# Fitting a Minibinder to a Dehydratase-Fold Protein

The target is a FAS1-like dehydratase domain-containing protein from Thermoleophilia; the sequence shown may be one domain of it. The binder is a 64-residue minibinder.

Target sequence: MAASAPRPVHSRRNSLDGGETVEKSWPAVDYEVGREKIREFVEATQERHVIHLDRHAAQKAGFRDLVAPPMFCVVYTHRSLWPAIEDPEVGIDLSKMLHVGQDFRWSEPVCAGDVISTETGLADVQQGGKKSTYTFESRARNDRGDETVHATWTMMVVGG

Starting binder: MKFETISVKLKFVNDFKDLILLAYDPEKLKEYSPSARKYFLEINPEIREAYEKYIKEIIERAKK

Folding the sequences together gives this model.
Amino acid sequence: MAASAPRPVHSRRNSLDGGETVEKSWPAVDYEVGREKIREFVEATQERHVIHLDRHAAQKAGFRDLVAPPMFCVVYTHRSLWPAIEDPEVGIDLSKMLHVGQDFRWSEPVCAGDVISTETGLADVQQGGKKSTYTFESRARNDRGDETVHATWTMMVVGG
Amino acid sequence: MKFETISVKLKFVNDFKDLILLAYDPEKLKEYSPSARKYFLEINPEIREAYEKYIKEIIERAKK
């Protein structure tokens, strides 16, 4: 007897609007925060607070190591987004996708040496007329279990 | 320890492309224009305000 295939991971059905809506999550992606990558990001963005530049100053201020600027969250979150965007069950035509909105809610600071685990899920799909809008949510946690960022990605796919 | 969260909203497509370049290849960002590298703090006051508020908050909490 062939066992039935297991249900897709983190899938559930939402039928509030009379259509079939897939809510799905993708496995977490880990990122080890490197001191040199923080330095590169700081140089590129000119976010020159001393806690991003000088390990001793950061430790004197009470942090474990160099502190990543809060927008550094894009470095450790975006790779968890790609499997979601490319998933055939989601059905996005990447050649017609535009990134039209981005929210970040910054929480615990991130320091060099942290390992950040980011999980992304599809939170909402709005289909209308000649376009569809996809809302993805990513949640990142450090290895102590504290949330570092909640990111919301809004993508628009222009029809046809 | 719980932080009071700081939220920032980005509503522009080009800004996300620059964020991705920063994540992968800061040297490619230099090929754009120098002003693209100042994107978050110097040319978007909403991001600068959120950054300053966040930094103040985390430093204040770290003193405890």

The structures and the changes in binding described here were all computed; none was measured.

The site combines three surfaces. One is a target strand, running roughly from Met97 to Trp106, whose backbone pairs with the binder's first strand. Beside it lie target helices offering Phe41, Val74, His78 and Pro70. Around the rim are loops that include Phe63, Ser107, Glu108 and Pro109. In the starting design, binder helix 1 covers the His78 side, while helix 4 reaches across Pro70, Ile51 and Phe63. Each design below is compared with the baseline, the best design so far.

## The N-terminal loop and helix 1

Problem: What happens when F3Y, R37L and I55L are made together? In the baseline, binder Phe3 lies against target Glu108 and Pro109, Arg37 only brushes Ala44 and Gln46, and Ile55 covers His49 and Ile51.

Solution: No real change in binding is predicted, so the baseline stays. Tyr3 and Leu55 keep their predecessors' contacts, and Leu37 now rests on target Ala44. The swaps at 3 and 55 largely preserve side-chain character, which may be why little shifts.

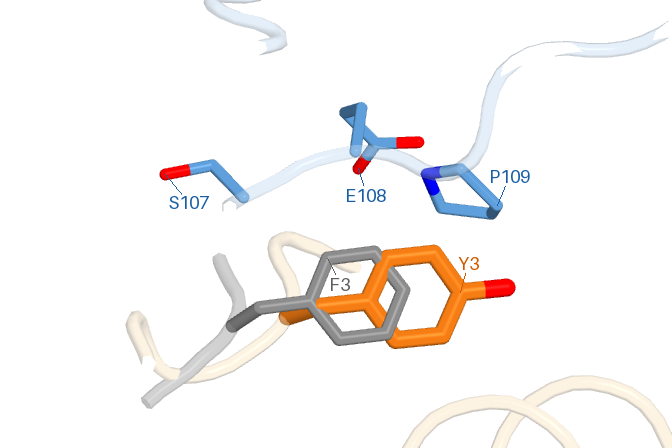
F3Y beside target Ser107, Glu108 and Pro109, with the old side chain in gray, the new one in orange and the target in blue. Here and below, any dashes link polar atoms that lie close in one sampled model; a bond that most other predictions lack is treated as absent in the text.

Problem: Can helix 1 carry a slightly larger side chain at position 23? The mutation is A23V, and binder Ala23 touches target Val75 and His78.

Solution: Predicted affinity is essentially unchanged, and the baseline is kept. Val23 touches target Val74 and His78, but binder Ile20 loses its contact with His78. The extra bulk probably trades one greasy contact for another.

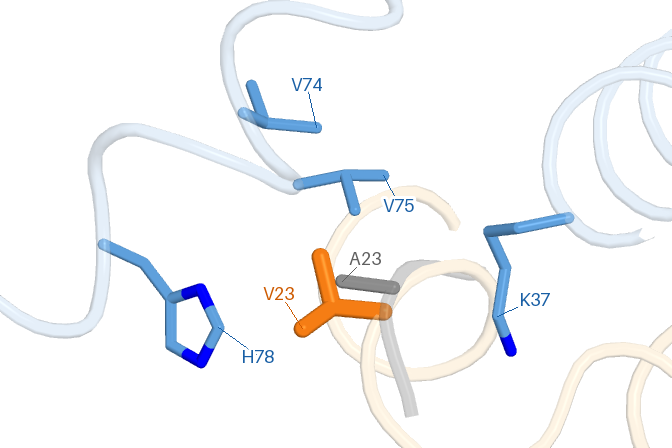
A23V beside target Lys37, Val74, Val75 and His78.

Problem: Does a hydroxyl group matter at position 16? The mutation is F16Y, where binder Phe16 sits on target His99 and Trp153.

Solution: The computed effect is neutral, and the baseline does not move. Tyr16 holds both contacts, though binder Leu19 lets go of target Val74. The ring, common to both residues, likely does most of the work here.

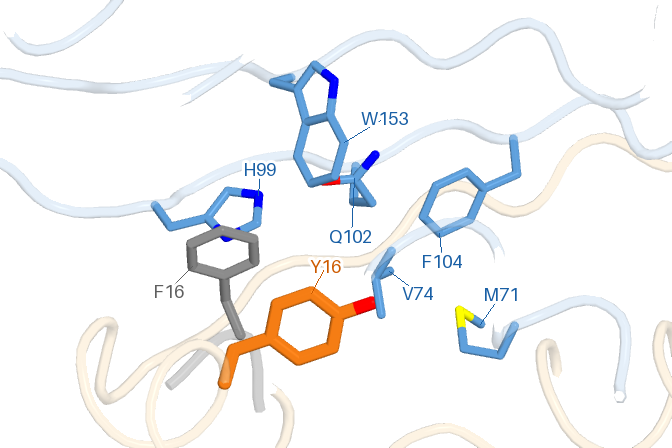
F16Y beside target Met71, Val74, His99, Gln102, Phe104 and Trp153.

## The paired strand and the turn after helix 1

Problem: How much side chain does the binder's strand need at its start? The mutation is I6V. Binder Ile6 pairs backbone to backbone with target Trp106 and also rests its side chain there.

Solution: Binding is predicted to stay level, leaving the baseline in place. Val6 retains both interactions, while binder Thr5 gains Ser107 and Leu41 gains Gln46. Valine is only a little smaller and equally greasy, so a small effect is plausible.

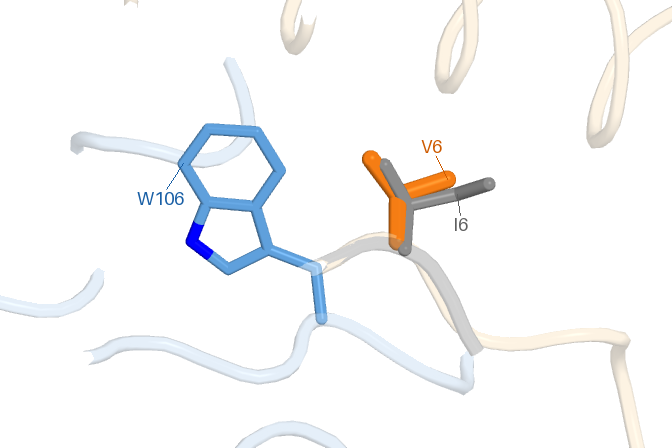
I6V beside target Trp106.

Problem: Does the negative charge at position 25 count for anything? The mutation is D25N, and binder Asp25 has no steady contact with the target.

Solution: Removing the charge brings neither a predicted gain nor a loss, and the baseline stands. Asn25 makes no steady contact either, which fits the flat result.

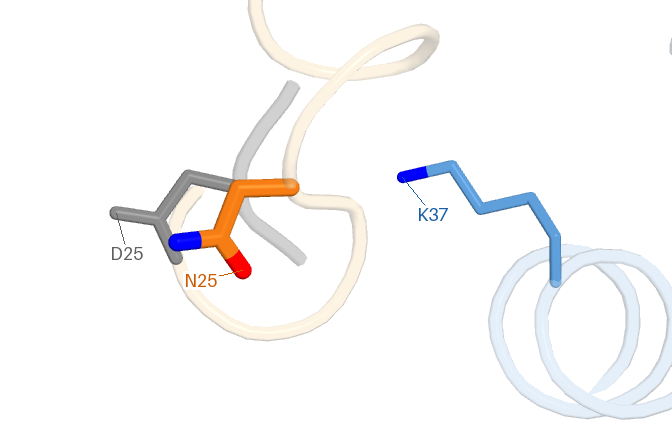
D25N beside target Lys37.

## Strand, loop and helix 4 together

Problem: What if I6V is joined by L41I and Y54L? Binder Ile6 pairs with target Trp106, Leu41 touches Glu47, and Tyr54 covers Pro70, Trp106 and Ser107, with its side chain also hydrogen-bonding to the Ser107 backbone.

Solution: The trio is predicted to destabilize the complex severely, and the baseline is retained. The model gives no trustworthy placement, so new contacts cannot be read. Leucine cannot make tyrosine's hydrogen bond, which makes Y54L a suspect, but the design does not isolate it.

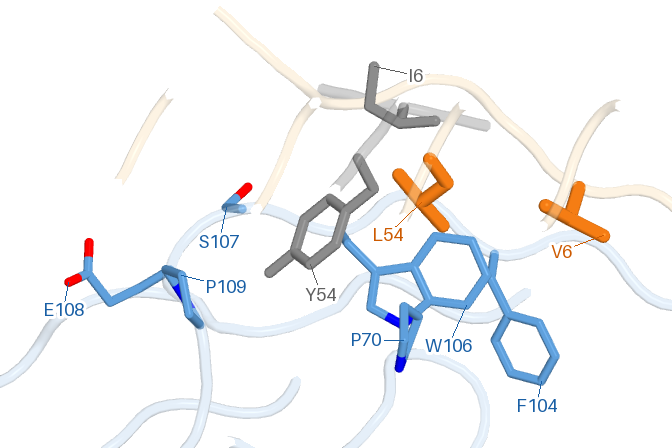
Y54L and I6V beside target Pro70, Phe104, Trp106, Ser107, Glu108 and Pro109.

Problem: Can F16Y, L19M and R37L work as a set? Binder Phe16 touches target His99 and Trp153, Leu19 touches Val74, and Arg37 grazes Ala44 and Gln46.

Solution: Predicted binding is no stronger or weaker, so the baseline holds. Tyr16 keeps His99 but loses Trp153, Met19 has no steady contact, and Leu37 settles on Thr45. These small losses and gains may simply offset one another.

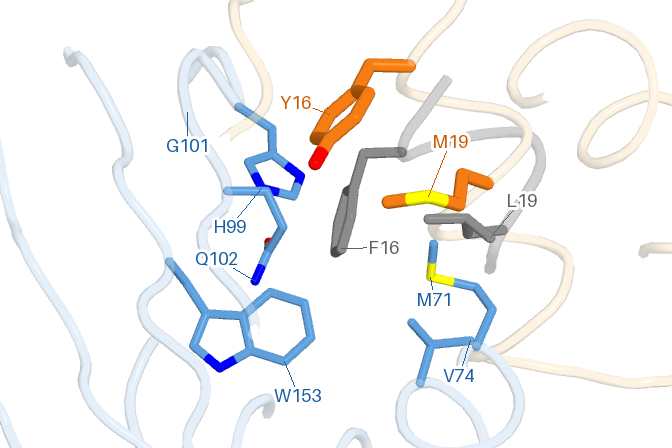
F16Y and L19M beside target Met71, Val74, His99, Gly101, Gln102 and Trp153.

Problem: How does the interface take V8I, P26V and L41G at once? Binder Val8 pairs with the target Phe104 backbone and touches Phe104 and Trp106; Pro26 touches Glu40, and Leu41 touches Glu47.

Solution: The combination is computed to be neutral, and the baseline continues unchanged. Ile8 keeps the backbone pairing and its contact with Trp106, Val26 adds Ala44, and Gly41 only grazes Thr45. Glycine has no side chain to offer, so Leu41 may contribute little in this setting.

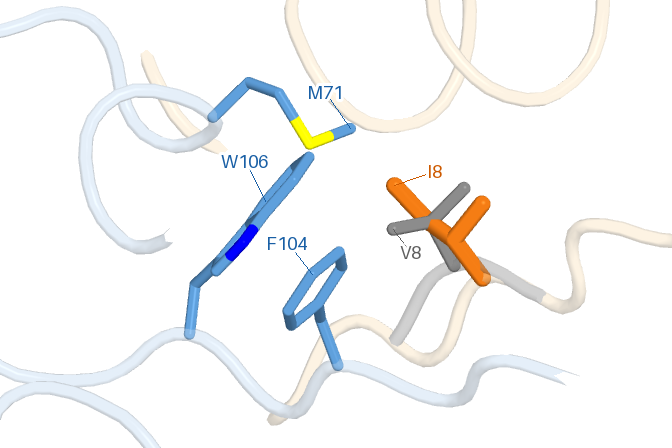
V8I beside target Met71, Phe104 and Trp106.

## The His78 corner and the helix 4 groove

Problem: What do N14I, I20E and D25N do together? Binder Ile20 rests on target His78, while Asn14 and Asp25 have no steady contacts.

Solution: Predicted affinity is higher, and this design becomes the baseline. Glu20 stays on target His78, and Ile14 lightly touches His99. Nearby, binder Leu19 reaches His78, the Ala23 backbone hydrogen-bonds to Arg79, and Tyr24 also meets Arg79; Leu10 loses Gln102. An acidic residue may suit this polar corner, although the credit cannot be divided among the mutations.

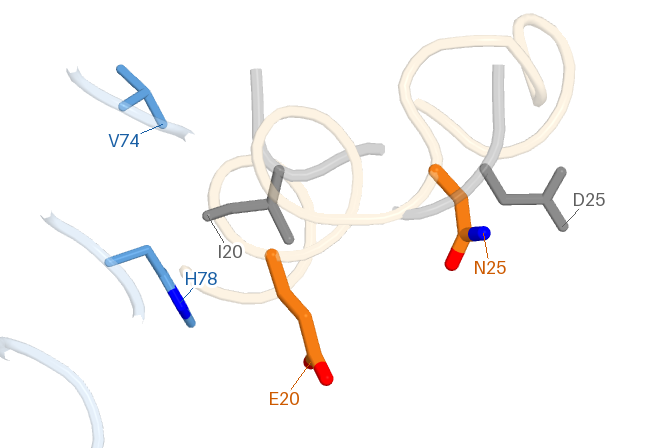
I20E and D25N beside target Val74 and His78.

Problem: Does helix 4 need a greasy side chain at position 55? The mutation is I55S, and binder Ile55 covers target His49 and Ile51.

Solution: This single change is predicted to weaken binding greatly, so the baseline is kept. No dependable pose emerges, and the new contacts remain unknown. Serine is small and polar, likely a poor substitute for isoleucine beside Ile51.

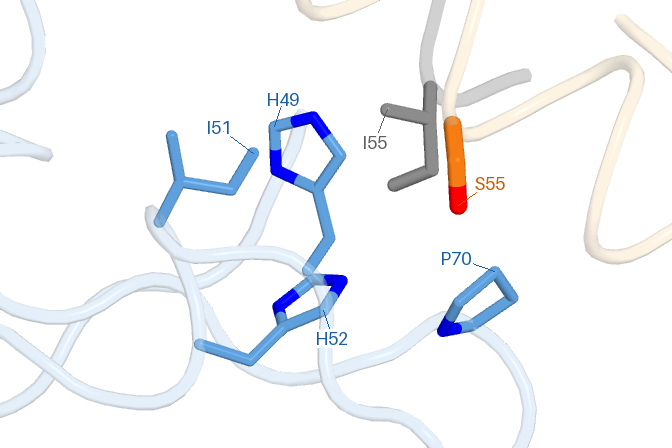
I55S beside target His49, Ile51, His52 and Pro70.

## The helix 1 rim and the far end of the strand

Problem: Can S7I, I14T and L22V improve the edges of the site? Binder Ser7 barely meets target Arg105, Ile14 barely meets His99, and Leu22 sits on Phe41 and Val74.

Solution: The set is computed to be unfavorable, and the baseline remains. Ile7 has no steady contact, Thr14 brushes Leu98, and Val22 only grazes Phe41. Binder Ala23 also gives up its backbone hydrogen bond to Arg79, though Tyr24 gains a hydrogen bond to that residue. Valine's shorter reach at 22 may contribute, but the three changes are not separated.

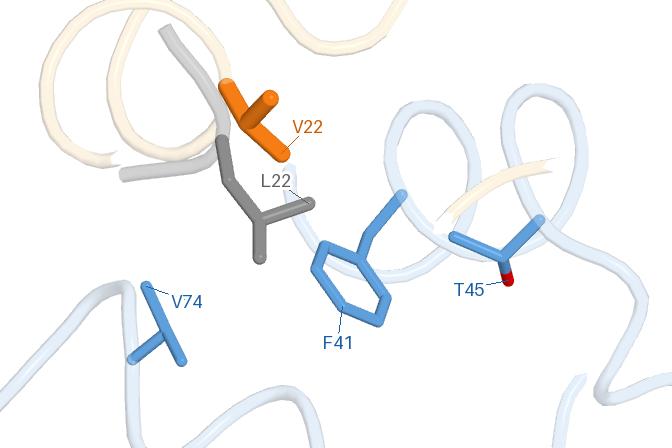
L22V beside target Phe41, Thr45 and Val74.

Problem: What follows from L10K, F12M and K63G? Binder Leu10 lightly touches target Gln102 and Asp103, Phe12 rests on Gln102, and Lys63 brushes Ala61.

Solution: A large loss in affinity is predicted, and the baseline survives. Yet Lys10 still skims Val100, Gly101 and Gln102, Met12 gains His99 and a backbone pairing with Val100, and Gly63 pairs with the Ala61 backbone. The contacts do not explain the loss.

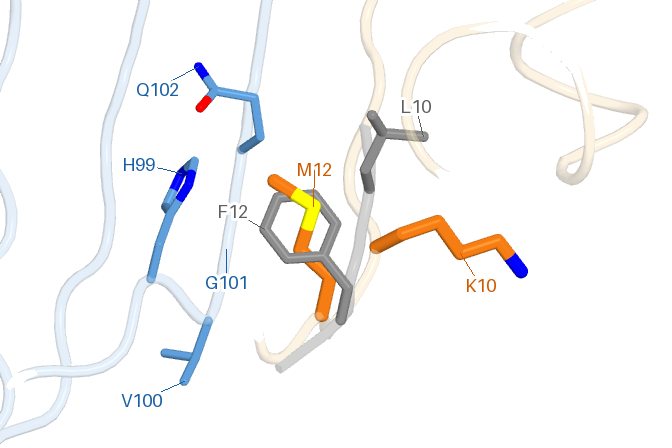
F12M and L10K beside target His99, Val100, Gly101 and Gln102.

## The turn into helix 1 and the Ser107 loop

Problem: How do I6V, F16Y and I43L behave in the current baseline? Here binder Ile6 only grazes target Arg105 and Trp106, Phe16 touches Trp82 and Met97, and Ile43 has no steady contact.

Solution: The trio is predicted to stabilize the complex, and it becomes the baseline. Val6 pairs with the Trp106 backbone and rests on its side chain, Tyr16 adds Leu94, and binder Phe12 gains Gly101; Leu43 still touches nothing steadily. The firmer strand pairing may help, but the design cannot say which mutation matters.

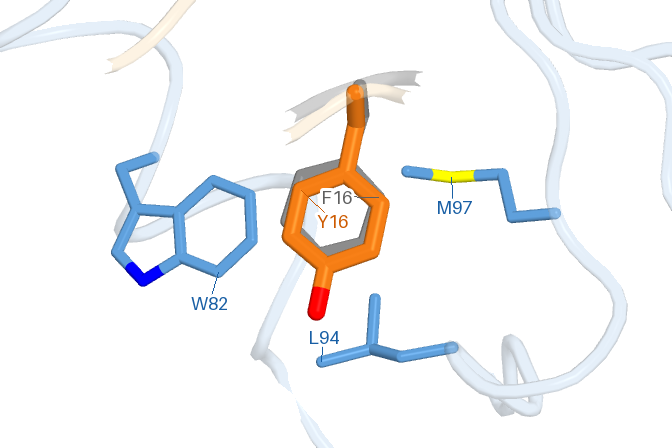
F16Y beside target Trp82, Leu94 and Met97.

Problem: Is an aromatic ring the best choice at position 3? The mutation is F3I, and binder Phe3 touches target Ser107.

Solution: Predicted binding is stronger, so Ile3 is carried forward in the new baseline. It keeps Ser107 and adds Glu108. A smaller greasy side chain may simply fit this loop better than a bulky ring.

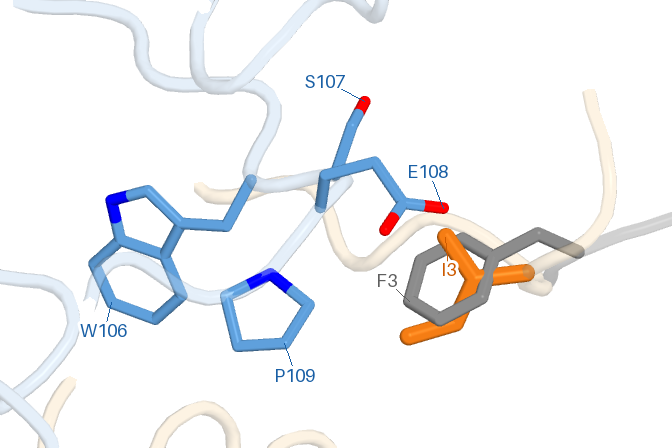
F3I beside target Trp106, Ser107, Glu108 and Pro109.

## Helix 4 and the loop before it

Problem: Can L41I, I47V and R48D be absorbed together? Binder Leu41 touches target Thr45, Ile47 rests on Met71, and Arg48 has no steady contact.

Solution: The complex is predicted to be strongly destabilized, and the baseline is unchanged. Ile41 keeps Thr45 and binder Ile14 gains His99, but Val47 barely reaches Met71. Elsewhere Val6 and Ala50 lose Trp106, and Ile59 loses His49. The smaller valine may loosen helix 4, though R48D also reverses a charge and the effects are entangled.

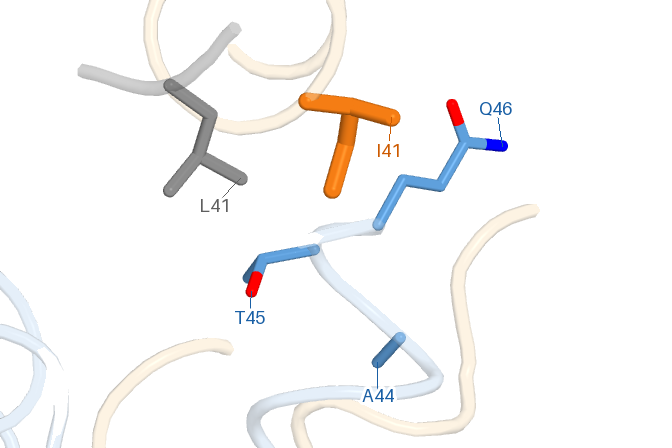
L41I beside target Ala44, Thr45 and Gln46, with the old binder laid onto the new pose.

Problem: What do T5P, L41I and I58L do as a group? Binder Thr5 touches target Arg105 and Ser107, Leu41 touches Thr45, and Ile58 covers Phe63 and Pro109.

Solution: Predicted affinity is lower, and the baseline stays. Pro5 keeps only Arg105, Ile41 shifts to Gln46 and Glu47, and Leu58 holds both old contacts. Ile14 gains His99, but Phe40 loses His99, Ala62 loses Gly62, and Arg61 loses its salt bridge with Glu108. Losing that pairing of opposite charges is a likely cost.

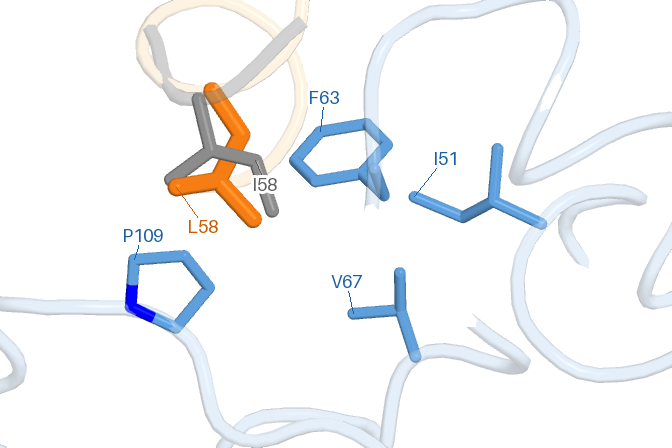
I58L beside target Ile51, Phe63, Val67 and Pro109.

## The complete interface

The overall best is the design that gained F3I. Relative to the start it carries F3I, I6V, N14I, F16Y, I20E, D25N and I43L, and its predicted binding is far stronger.

Final binder: MKIETVSVKLKFVIDYKDLELLAYNPEKLKEYSPSARKYFLELNPEIREAYEKYIKEIIERAKK

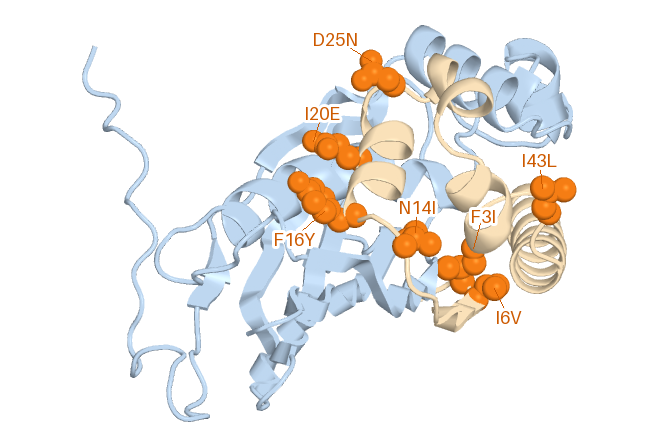
The whole final complex, with the target in pale blue, the binder in pale orange and the side chains that differ from the start as orange spheres.

## What this target wants from a binder

The predictions favor a greasy strand at binder positions 6, 8 and 10, paired with the target backbone from Gln102 to Trp106. Valine works at 6, and isoleucine is tolerated at 8. Lysine at 10 appears only in a badly losing combination, so it is a risk rather than a proven fault. At position 3, isoleucine is favored over phenylalanine, and tyrosine offered no advantage.

On helix 1, position 16 accepts either phenylalanine or tyrosine. Glutamate at 20 suits the His78 corner, though it arrived with other changes. Leucine at 22 covers Phe41 and Val74, and a shorter valine there is best treated with caution.

Helix 4 wants bulk and grease. Position 55 gives the clearest warning: isoleucine or leucine is acceptable, serine is not. Keeping Ile47 on Met71, Ile58 on Phe63 and Pro109, and Tyr54 on Pro70, Trp106 and Ser107 is prudent, although their replacements were never tested alone. Arg61 is worth keeping opposite Glu108.

Position 41 remains unsettled: glycine was tolerated in one combination, while isoleucine appeared only in losing ones. Above all, the predictions advise against polar replacements in the helix 4 groove and against judging a design by contacts alone.